# Nanobody variants against an acetolactate synthase small subunit

The nanobody covers a surface made mostly of loops on the acetolactate synthase small subunit from Vulcanisaeta. Hydrophobic side chains lie there among charged groups and exposed backbone, with helix and strand residues completing the site. None of these binders has been made or assayed, and all structures and effects on binding are computed predictions.

Target sequence: MSYSNFSIEFTIINDVNPLDAVVRAMNVLRRGKVTIRHITVDMSDSAIRVSVKASGEEDEVRWICNKLDKLYDIVNVKYMPEEVQPNKVVIRNG

Starting nanobody: QVQLQESGGGLVQPGGSLRLSCAASGFTPSDYRMSWVRQAPGEGREWVSVISSNEGLKYYVDSVKGRFTIARDNVKNTLYLLMDSLKSDDTAVYYCAKIEYDESRGAMGYWGQGTQVTVSS

Predicted complex (target, then binder):
């Protein structure tokens, strides 16, 4: 049982129908059994960068990543615990 | 039969250069999106670079931008990865990959055997 917060990142490569590729990726996220808290879609480059912050079971996040990885226009799918960064400690008030 | 064979890997010092080649048979590489993917021991695979079928899009992962160049020779049916300014973090087995969409099977990936690149001082 590993309910927690995750960051999911992936890149979309589709120079023919880029918005359709974004919609396909969003449909995978919609079907996942996680709470989506934040989605960023950066289309400023020819490759589209997507970042997702989600809360749920790690098995469900892994399912989402596996499904994204099978889409032909998505590469470099990864997830990590949201608040872990190499060589950094974050201290919060309240 | 789709076959991909990588070559050109080797041992280089940091700052060195290599050119990887991928000989393709059983299909016409210019008709498909082609990729270079790398994997270091104990790590997941990483798409290093992608070239679209019409060459309108060339993608590079951030860690190799400005250092690596993907290219295709349609006469020789060969995909290349030109690697400059190599770093120890580039150490991996490099695979050539063909990605296609099939209406009955969905996305399909075909991979070569890989070629080892080792960057060490």
């Amino acid at each position: 049982m590993s309910y927690s917060n995750f960051s999911i990142e992936f890149t979309i490569i589709n120079d023919v129908n880029p918005l359709d590729a974004v919609v396909r990726a969003m449909n995978v996220l919609r079907r996942g059994k996680v709470t989506i808290r934040h989605i960023t879609v950066d289309m400023s480059d020819s490759a589209i960068r997507v970042s997702v912050k989600a809360s749920g079971e790690e098995d469900e996040v892994r399912w989402i990543c596996n499904k994204l990885d099978k889409l032909y226009d998505i590469v470099n799918v990864k997830y990590m615990p949201e608040e872990v960064q190499p060589n950094k400690v974050v201290i919060r008030n309240g | 039969q789709v076959q991909l064979q990588e070559s050109g890997g080797g041992l280089v010092q940091p700052g060195g250069s290599l050119r990887l080649s991928c000989a393709a048979s059983g299909f016409t590489p210019s008709d498909y999106r082609m990729s270079w993917v790398r994997q270091a021991p104990g790590e997941g695979r990483e798409w290093v670079s992608v070239i679209s079928s019409n060459e309108g899009l060339k993608y590079y992962v951030d860690s190799v931008k400005g250092r690596f160049t993907i290219a295709r020779d349609n006469v020789k049916n060969t995909l290349y990865l030109l690697m400059d300014s190599l770093k120890s973090d580039d150490t991996a087995v490099y695979y050539c990959a063909k990605i296609e969409y099939d209406e009955s099977r969905g996305a399909m990936g075909y991979w070569g055997q890989g070629t080892q690149v080792t960057v060490s001082s």

Residues are numbered sequentially along each chain, without an antibody numbering scheme. All mutations are in the binder, and each mutant is built on and compared with the reference, the best design up to that point.

## 1. Ser52Ala and Leu57Asp

Ser52Ala and Leu57Asp, both in CDR2, sharply decrease predicted affinity, so the starting design remains the reference. In it, Ser52 hydrogen-bonds to target Asp15, while Leu57 rests against target Ile13, Asp15 and Ser46. The mutant cannot be placed reliably on the target. Losing a hydroxyl and bringing a negative charge near Asp15 could both contribute.

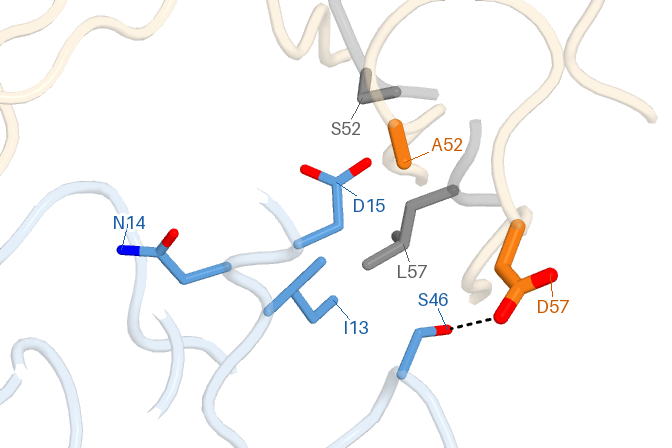
Leu57Asp and Ser52Ala are shown with target Ile13, Asn14, Asp15 and Ser46, with old side chains in gray, new ones in orange and target residues in blue. Each close-up shows one of several predicted models, with close polar atoms joined by dashes; a bond that most other predictions lack is treated as absent in the text.

## 2. Arg33Tyr and Ser52Arg

With Arg33Tyr in CDR1 and Ser52Arg in CDR2, predicted affinity increases, and this mutant becomes the reference. Arg33 hydrogen-bonds to the target backbone at Ile13 and Tyr72 and leans on Tyr72. Tyr33 instead lies against Ile13 and hydrogen-bonds to both the backbone and side chain of target Asp15. Arg52 replaces the serine's hydrogen bond to Asp15 with a salt bridge and contacts target Val16. Fuller engagement of the aspartate may explain the gain, though neither mutation is isolated.

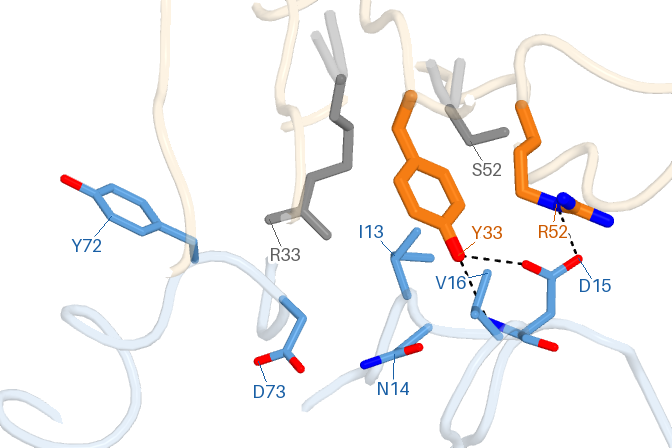
Arg33Tyr and Ser52Arg appear with target Ile13, Asp15, Val16 and Tyr72.

## 3. Asp31Lys and Tyr59Thr

Combining Asp31Lys in CDR1 with Tyr59Thr in CDR2 gives a large decrease in predicted affinity, and neither is kept. Asp31 only grazes target Val16, whereas Tyr59 spans target Thr11, Ile13, Ala47 and Val75 and hydrogen-bonds to Asn76. No dependable complex emerges for the mutant. Threonine is probably too short to cover this patch, although the charge reversal may also matter.

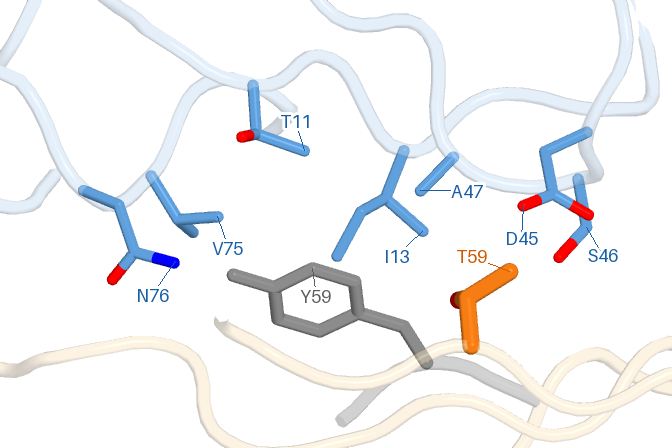
Tyr59Thr is drawn among target Thr11, Ile13, Ala47, Val75 and Asn76.

## 4. Arg52Ser and Ser53Tyr

The CDR2 pair Arg52Ser and Ser53Tyr greatly decreases predicted affinity and is discarded. It removes the salt bridge from Arg52 to target Asp15 and adds a ring at position 53, where serine has no persistent target contact. The resulting binding mode is uncertain. Because the starting design docks with Ser52, the lost arginine may not be the whole explanation.

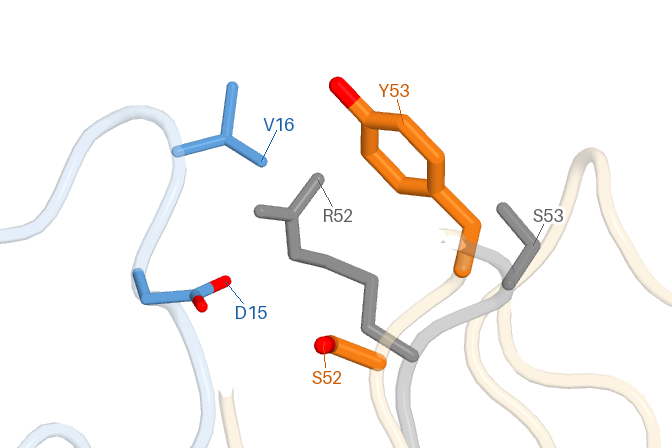
Ser53Tyr and Arg52Ser are overlaid on the reference pose beside target Asp15 and Val16.

## 5. Met108Lys and Gly109Arg

Met108Lys and Gly109Arg in CDR3 increase predicted affinity, and both are carried forward. Neither original residue engages the target consistently, nor does Lys108. Arg109, however, hydrogen-bonds to the backbone of target Leu71, Tyr72 and Ile74 and lies against Tyr72. Arginine's reach and multiple donors suit exposed carbonyls, offering a plausible explanation, although an indirect contribution from Lys108 cannot be excluded.

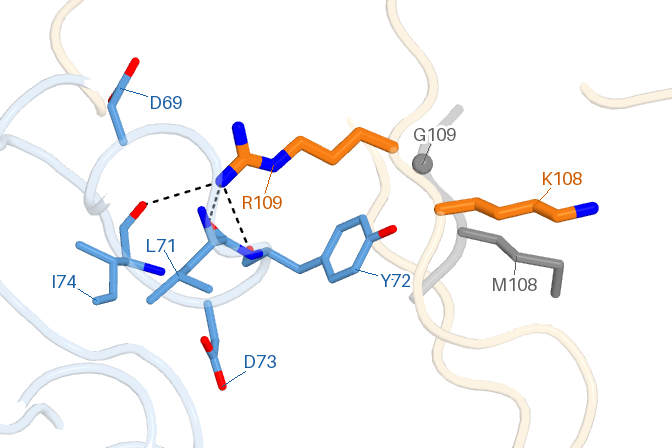
Gly109Arg and Met108Lys are shown with target Asp69, Leu71, Tyr72 and Ile74.

## 6. Val50Phe and Ala107Asn

After Val50Phe in CDR2 and Ala107Asn in CDR3, predicted affinity decreases, leaving the reference unchanged. Phe50 keeps the valine's contact with target Ile13 and adds Val75. Asn107 keeps the alanine's contact with target Tyr72, adding Leu71 and a hydrogen bond to the Lys70 backbone. Elsewhere, binder Leu57 leaves Ile13, and binder Tyr59 loses target Thr11 and its hydrogen bond to Asn76. The larger residues may gain their contacts by unsettling more valuable ones.

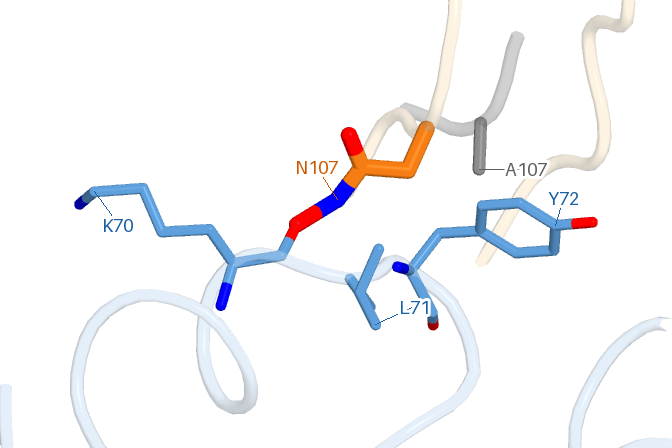
Ala107Asn appears with target Lys70, Leu71 and Tyr72, with the old binder superimposed on the new pose.

## 7. Tyr33Phe and Ala107Leu

Tyr33Phe in CDR1 and Ala107Leu in CDR3 decrease predicted affinity and are not retained. Lacking the hydroxyl, Phe33 makes no hydrogen bonds to target Asp15 and only brushes Ile13. Leu107 contacts target Tyr72 as alanine does. Binder Tyr59 gains target Val75, but binder Arg52, Leu57 and Arg109 each lose some contact. The pattern suggests that the hydroxyl helps seat the binder, with the leucine's effect unresolved.

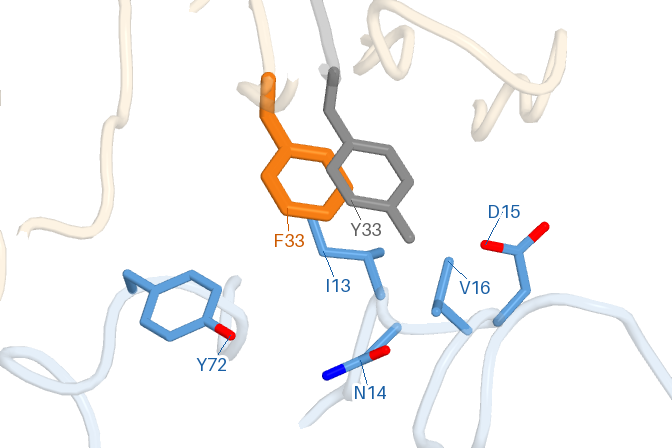
Tyr33Phe is drawn with target Ile13, Asn14, Asp15 and Tyr72.

## 8. Tyr33Ile and Tyr59Ile

When Tyr33Ile and Tyr59Ile are introduced together, predicted affinity decreases steeply, and the reference stands. These CDR1 and CDR2 tyrosines both contact target Ile13 and hydrogen-bond to target Asp15 and Asn76, respectively. The mutant has no convincing bound orientation. Isoleucine is hydrophobic but shorter and without a hydroxyl, so it probably cannot fill these roles.

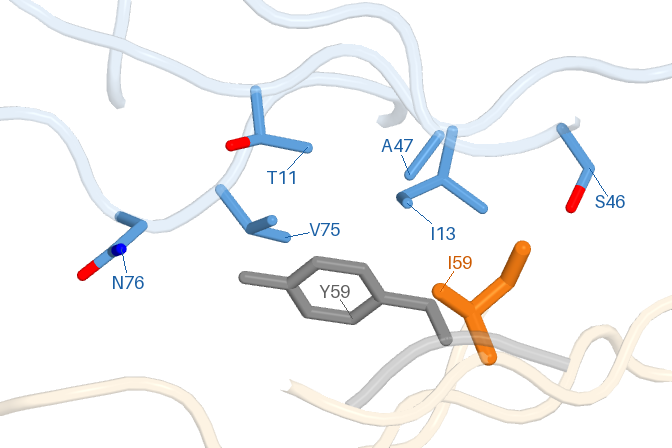
Tyr59Ile is shown among target Thr11, Ile13, Ala47 and Asn76.

## 9. Tyr59Pro and Ile99Leu

Tyr59Pro in CDR2 and Ile99Leu in CDR3 produce a large decrease in predicted affinity, and both are dropped. Ile99 has only marginal contact with target Tyr72, while Tyr59 covers target Thr11, Ile13 and Ala47 and bonds to Asn76. The mutant's contacts cannot be assigned with confidence. Proline removes the ring and hydroxyl and may distort the backbone, making it the likelier cause.

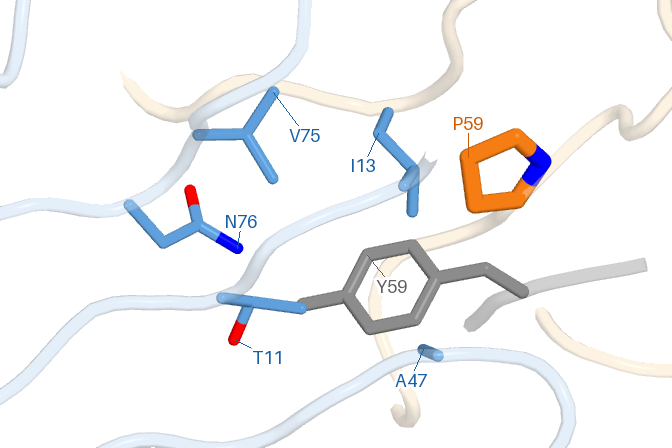
Tyr59Pro appears with target Thr11, Ile13, Ala47, Val75 and Asn76.

## 10. Tyr33Arg and Leu57Gly

With Tyr33Arg in CDR1 and Leu57Gly in CDR2, predicted affinity decreases, and the mutant is set aside. Arg33 trades the hydrogen bonds to target Asp15 for bonds to the target backbone at Ile13 and Tyr72. Gly57 gives up the leucine's packing and merely skims Asp15. The pose shifts: binder Arg109 leaves Tyr72 and bonds to the target Asp69 backbone, while binder Tyr59 and Ile99 gain packing. These gains apparently do not offset the reduced contact around Asp15.

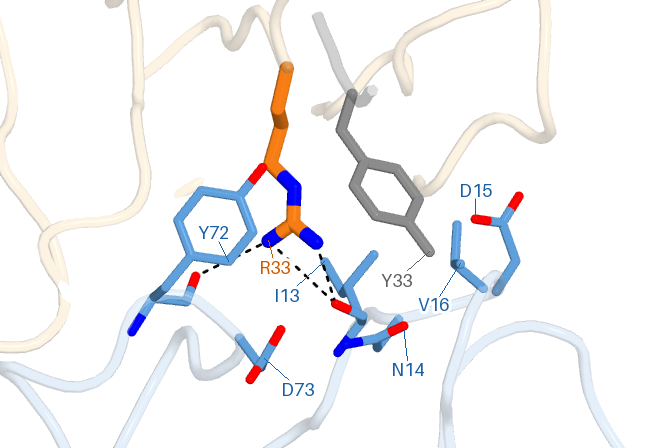
Tyr33Arg is drawn with target Ile13, Asp15, Tyr72 and Asp73.

## 11. Arg52Ser and Tyr101Ser

Arg52Ser in CDR2 and Tyr101Ser in CDR3 increase predicted affinity, giving a new reference. Ser52 loses the salt bridge and retains only faint contact with target Asp15. Tyr101 grazes target Ile13, Asn14, Tyr72 and Asp73, and Ser101 grazes only Tyr72. The contacts do not explain the gain, but the salt bridge is evidently dispensable here.

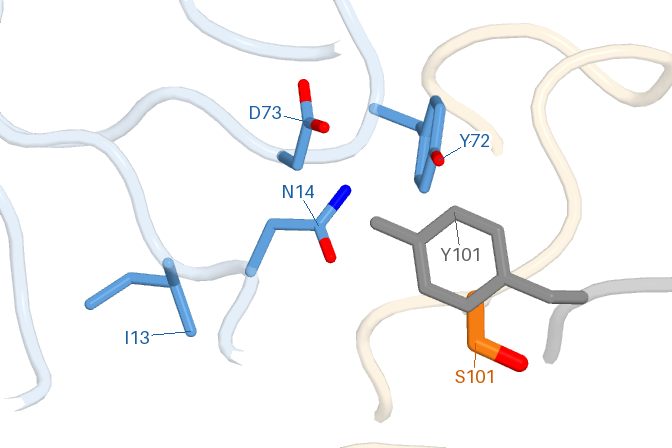
Tyr101Ser is shown with target Ile13, Asn14, Tyr72 and Asp73.

## 12. Gly56Lys and Leu57Lys

The adjacent CDR2 mutations Gly56Lys and Leu57Lys strongly decrease predicted affinity and are not adopted. Position 56 stays at the margin of the interface. Lys57 still contacts target Asp15 but loses the leucine's packing against Ile13 and Ser46, while binder Tyr33 gains target Tyr72. Neither lysine forms a salt bridge, so the mutant seems to surrender nonpolar contact for little return.

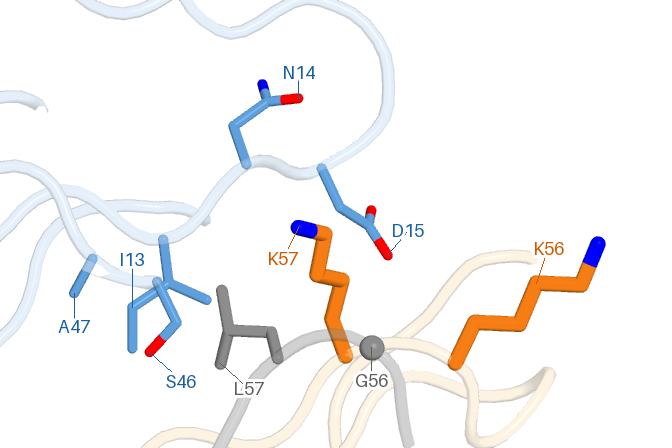
Leu57Lys and Gly56Lys appear beside target Ile13, Asp15, Ser46 and Ala47.

## 13. Tyr33Val and Ala107Met

Pairing Tyr33Val in CDR1 with Ala107Met in CDR3 decreases predicted affinity by a wide margin, so the reference holds. Val33 loses the tyrosine's contacts with target Ile13 and Asp15, and binder Leu57 also leaves Ile13. Met107 extends the alanine's contact with target Tyr72 to Lys70 and Leu71. That broader packing appears unable to compensate for the losses.

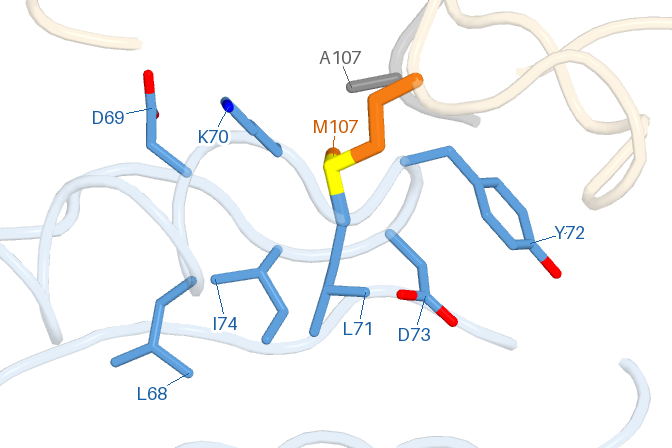
Ala107Met is drawn with the target segment from Leu68 to Ile74.

## 14. Tyr33Asn and Ser101Leu

For Tyr33Asn in CDR1 with Ser101Leu in CDR3, the decrease in predicted affinity is large, and neither is kept. Asn33 holds neither target Ile13 nor Asp15, and Leu101, like serine, scarcely reaches target Tyr72. Binder Trp47 adds packing against target Asn76. Asparagine can form hydrogen bonds, but it is probably too short to reach the tyrosine's partners.

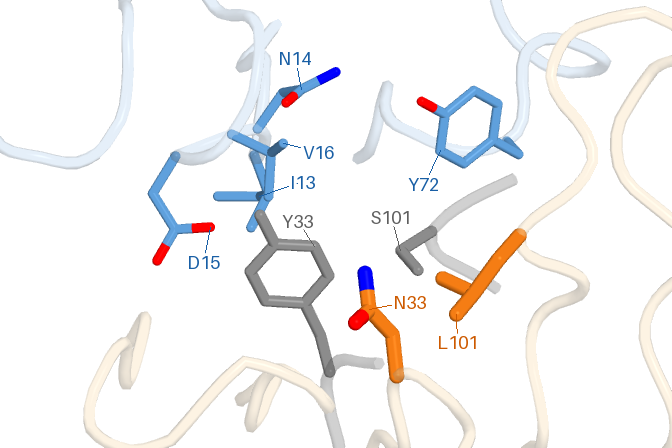
Tyr33Asn and Ser101Leu are shown with target Ile13, Asp15 and Tyr72.

## 15. Val50Ser and Gly106Ala

Val50Ser in CDR2 and Gly106Ala in CDR3 sharply decrease predicted affinity and are discarded. In the reference, Val50 sits against target Ile13 and Gly106 lightly contacts target Tyr72. The mutant yields no trustworthy placement. A polar serine may suit the isoleucine poorly, and alanine may restrict a loop shape that glycine allows.

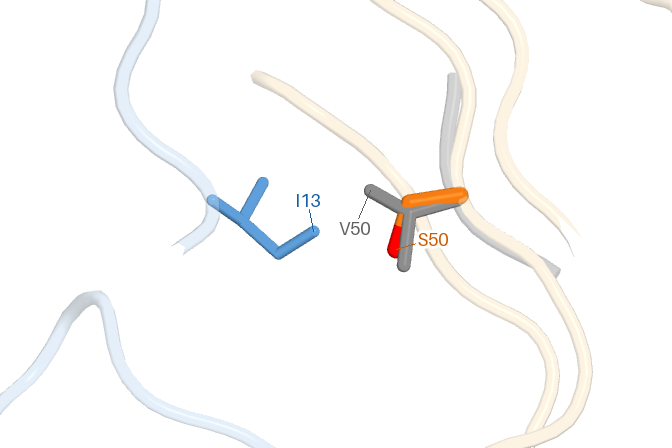
Val50Ser is overlaid on the reference pose next to target Ile13.

## 16. Ser53Lys and Arg109Tyr

With Ser53Lys in CDR2 and Arg109Tyr in CDR3, predicted affinity decreases greatly, and the reference is retained. Position 53 has no lasting target contact with either side chain. Tyr109 loses the arginine's hydrogen bonds to the target backbone at Leu71 and Ile74, and only brushes target Asp69, Leu71 and Tyr72. Binder Ser52 regains a hydrogen bond to target Asp15. The lost backbone bonds are a likely cause, though the lysine may contribute.

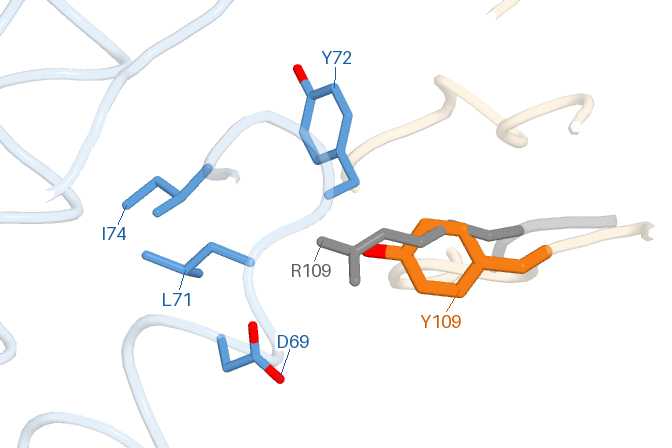
Arg109Tyr appears with target Asp69, Leu71, Tyr72 and Ile74.

## The best design and what the target favors

Mutant 11 is the best design overall, differing from the start by Arg33Tyr, Tyr101Ser, Met108Lys and Gly109Arg, with position 52 back at serine. Its predicted affinity is far higher than that of the start, and its interface is modelled with moderate confidence.

Final nanobody: QVQLQESGGGLVQPGGSLRLSCAASGFTPSDYYMSWVRQAPGEGREWVSVISSNEGLKYYVDSVKGRFTIARDNVKNTLYLLMDSLKSDDTAVYYCAKIESDESRGAKRYWGQGTQVTVSS

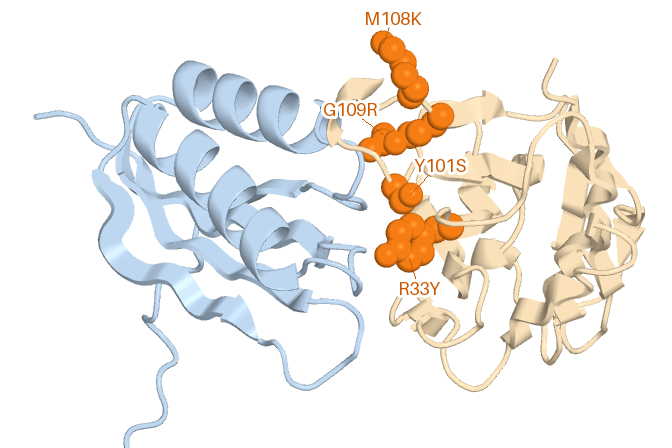
The final complex shows the target in pale blue and the binder in pale orange, with side chains that differ from the start as orange spheres.

Because the mutations come in pairs, preferences at single positions are inferences. The predictions favor a binder that surrounds target Ile13 with nonpolar surface and hydrogen-bonds to the polar groups nearby. Tyrosine suits binder positions 33 and 59, where the rings meet Ile13 and the side chains reach target Asp15 and Asn76, respectively. A compact valine at 50 and a leucine at 57 complete this cluster.

In CDR3, the favored residues are arginine at 109, bonding to the target backbone at Leu71 and Ile74, and a small alanine at 107 against target Tyr72. Serine suffices at binder positions 52 and 101. The modelled interface also includes binder Trp47 against target Val75, and salt bridges from binder Asp62 to target Arg49 and from binder Glu103 to target Arg24, though no mutant tests them.

The predictions disfavor replacing either tyrosine, placing a charged residue or glycine at 57, making position 50 polar or bulky, and exchanging Arg109 for tyrosine. They also weigh against extra peripheral contacts that come at the expense of the cluster around target Ile13 and Asp15.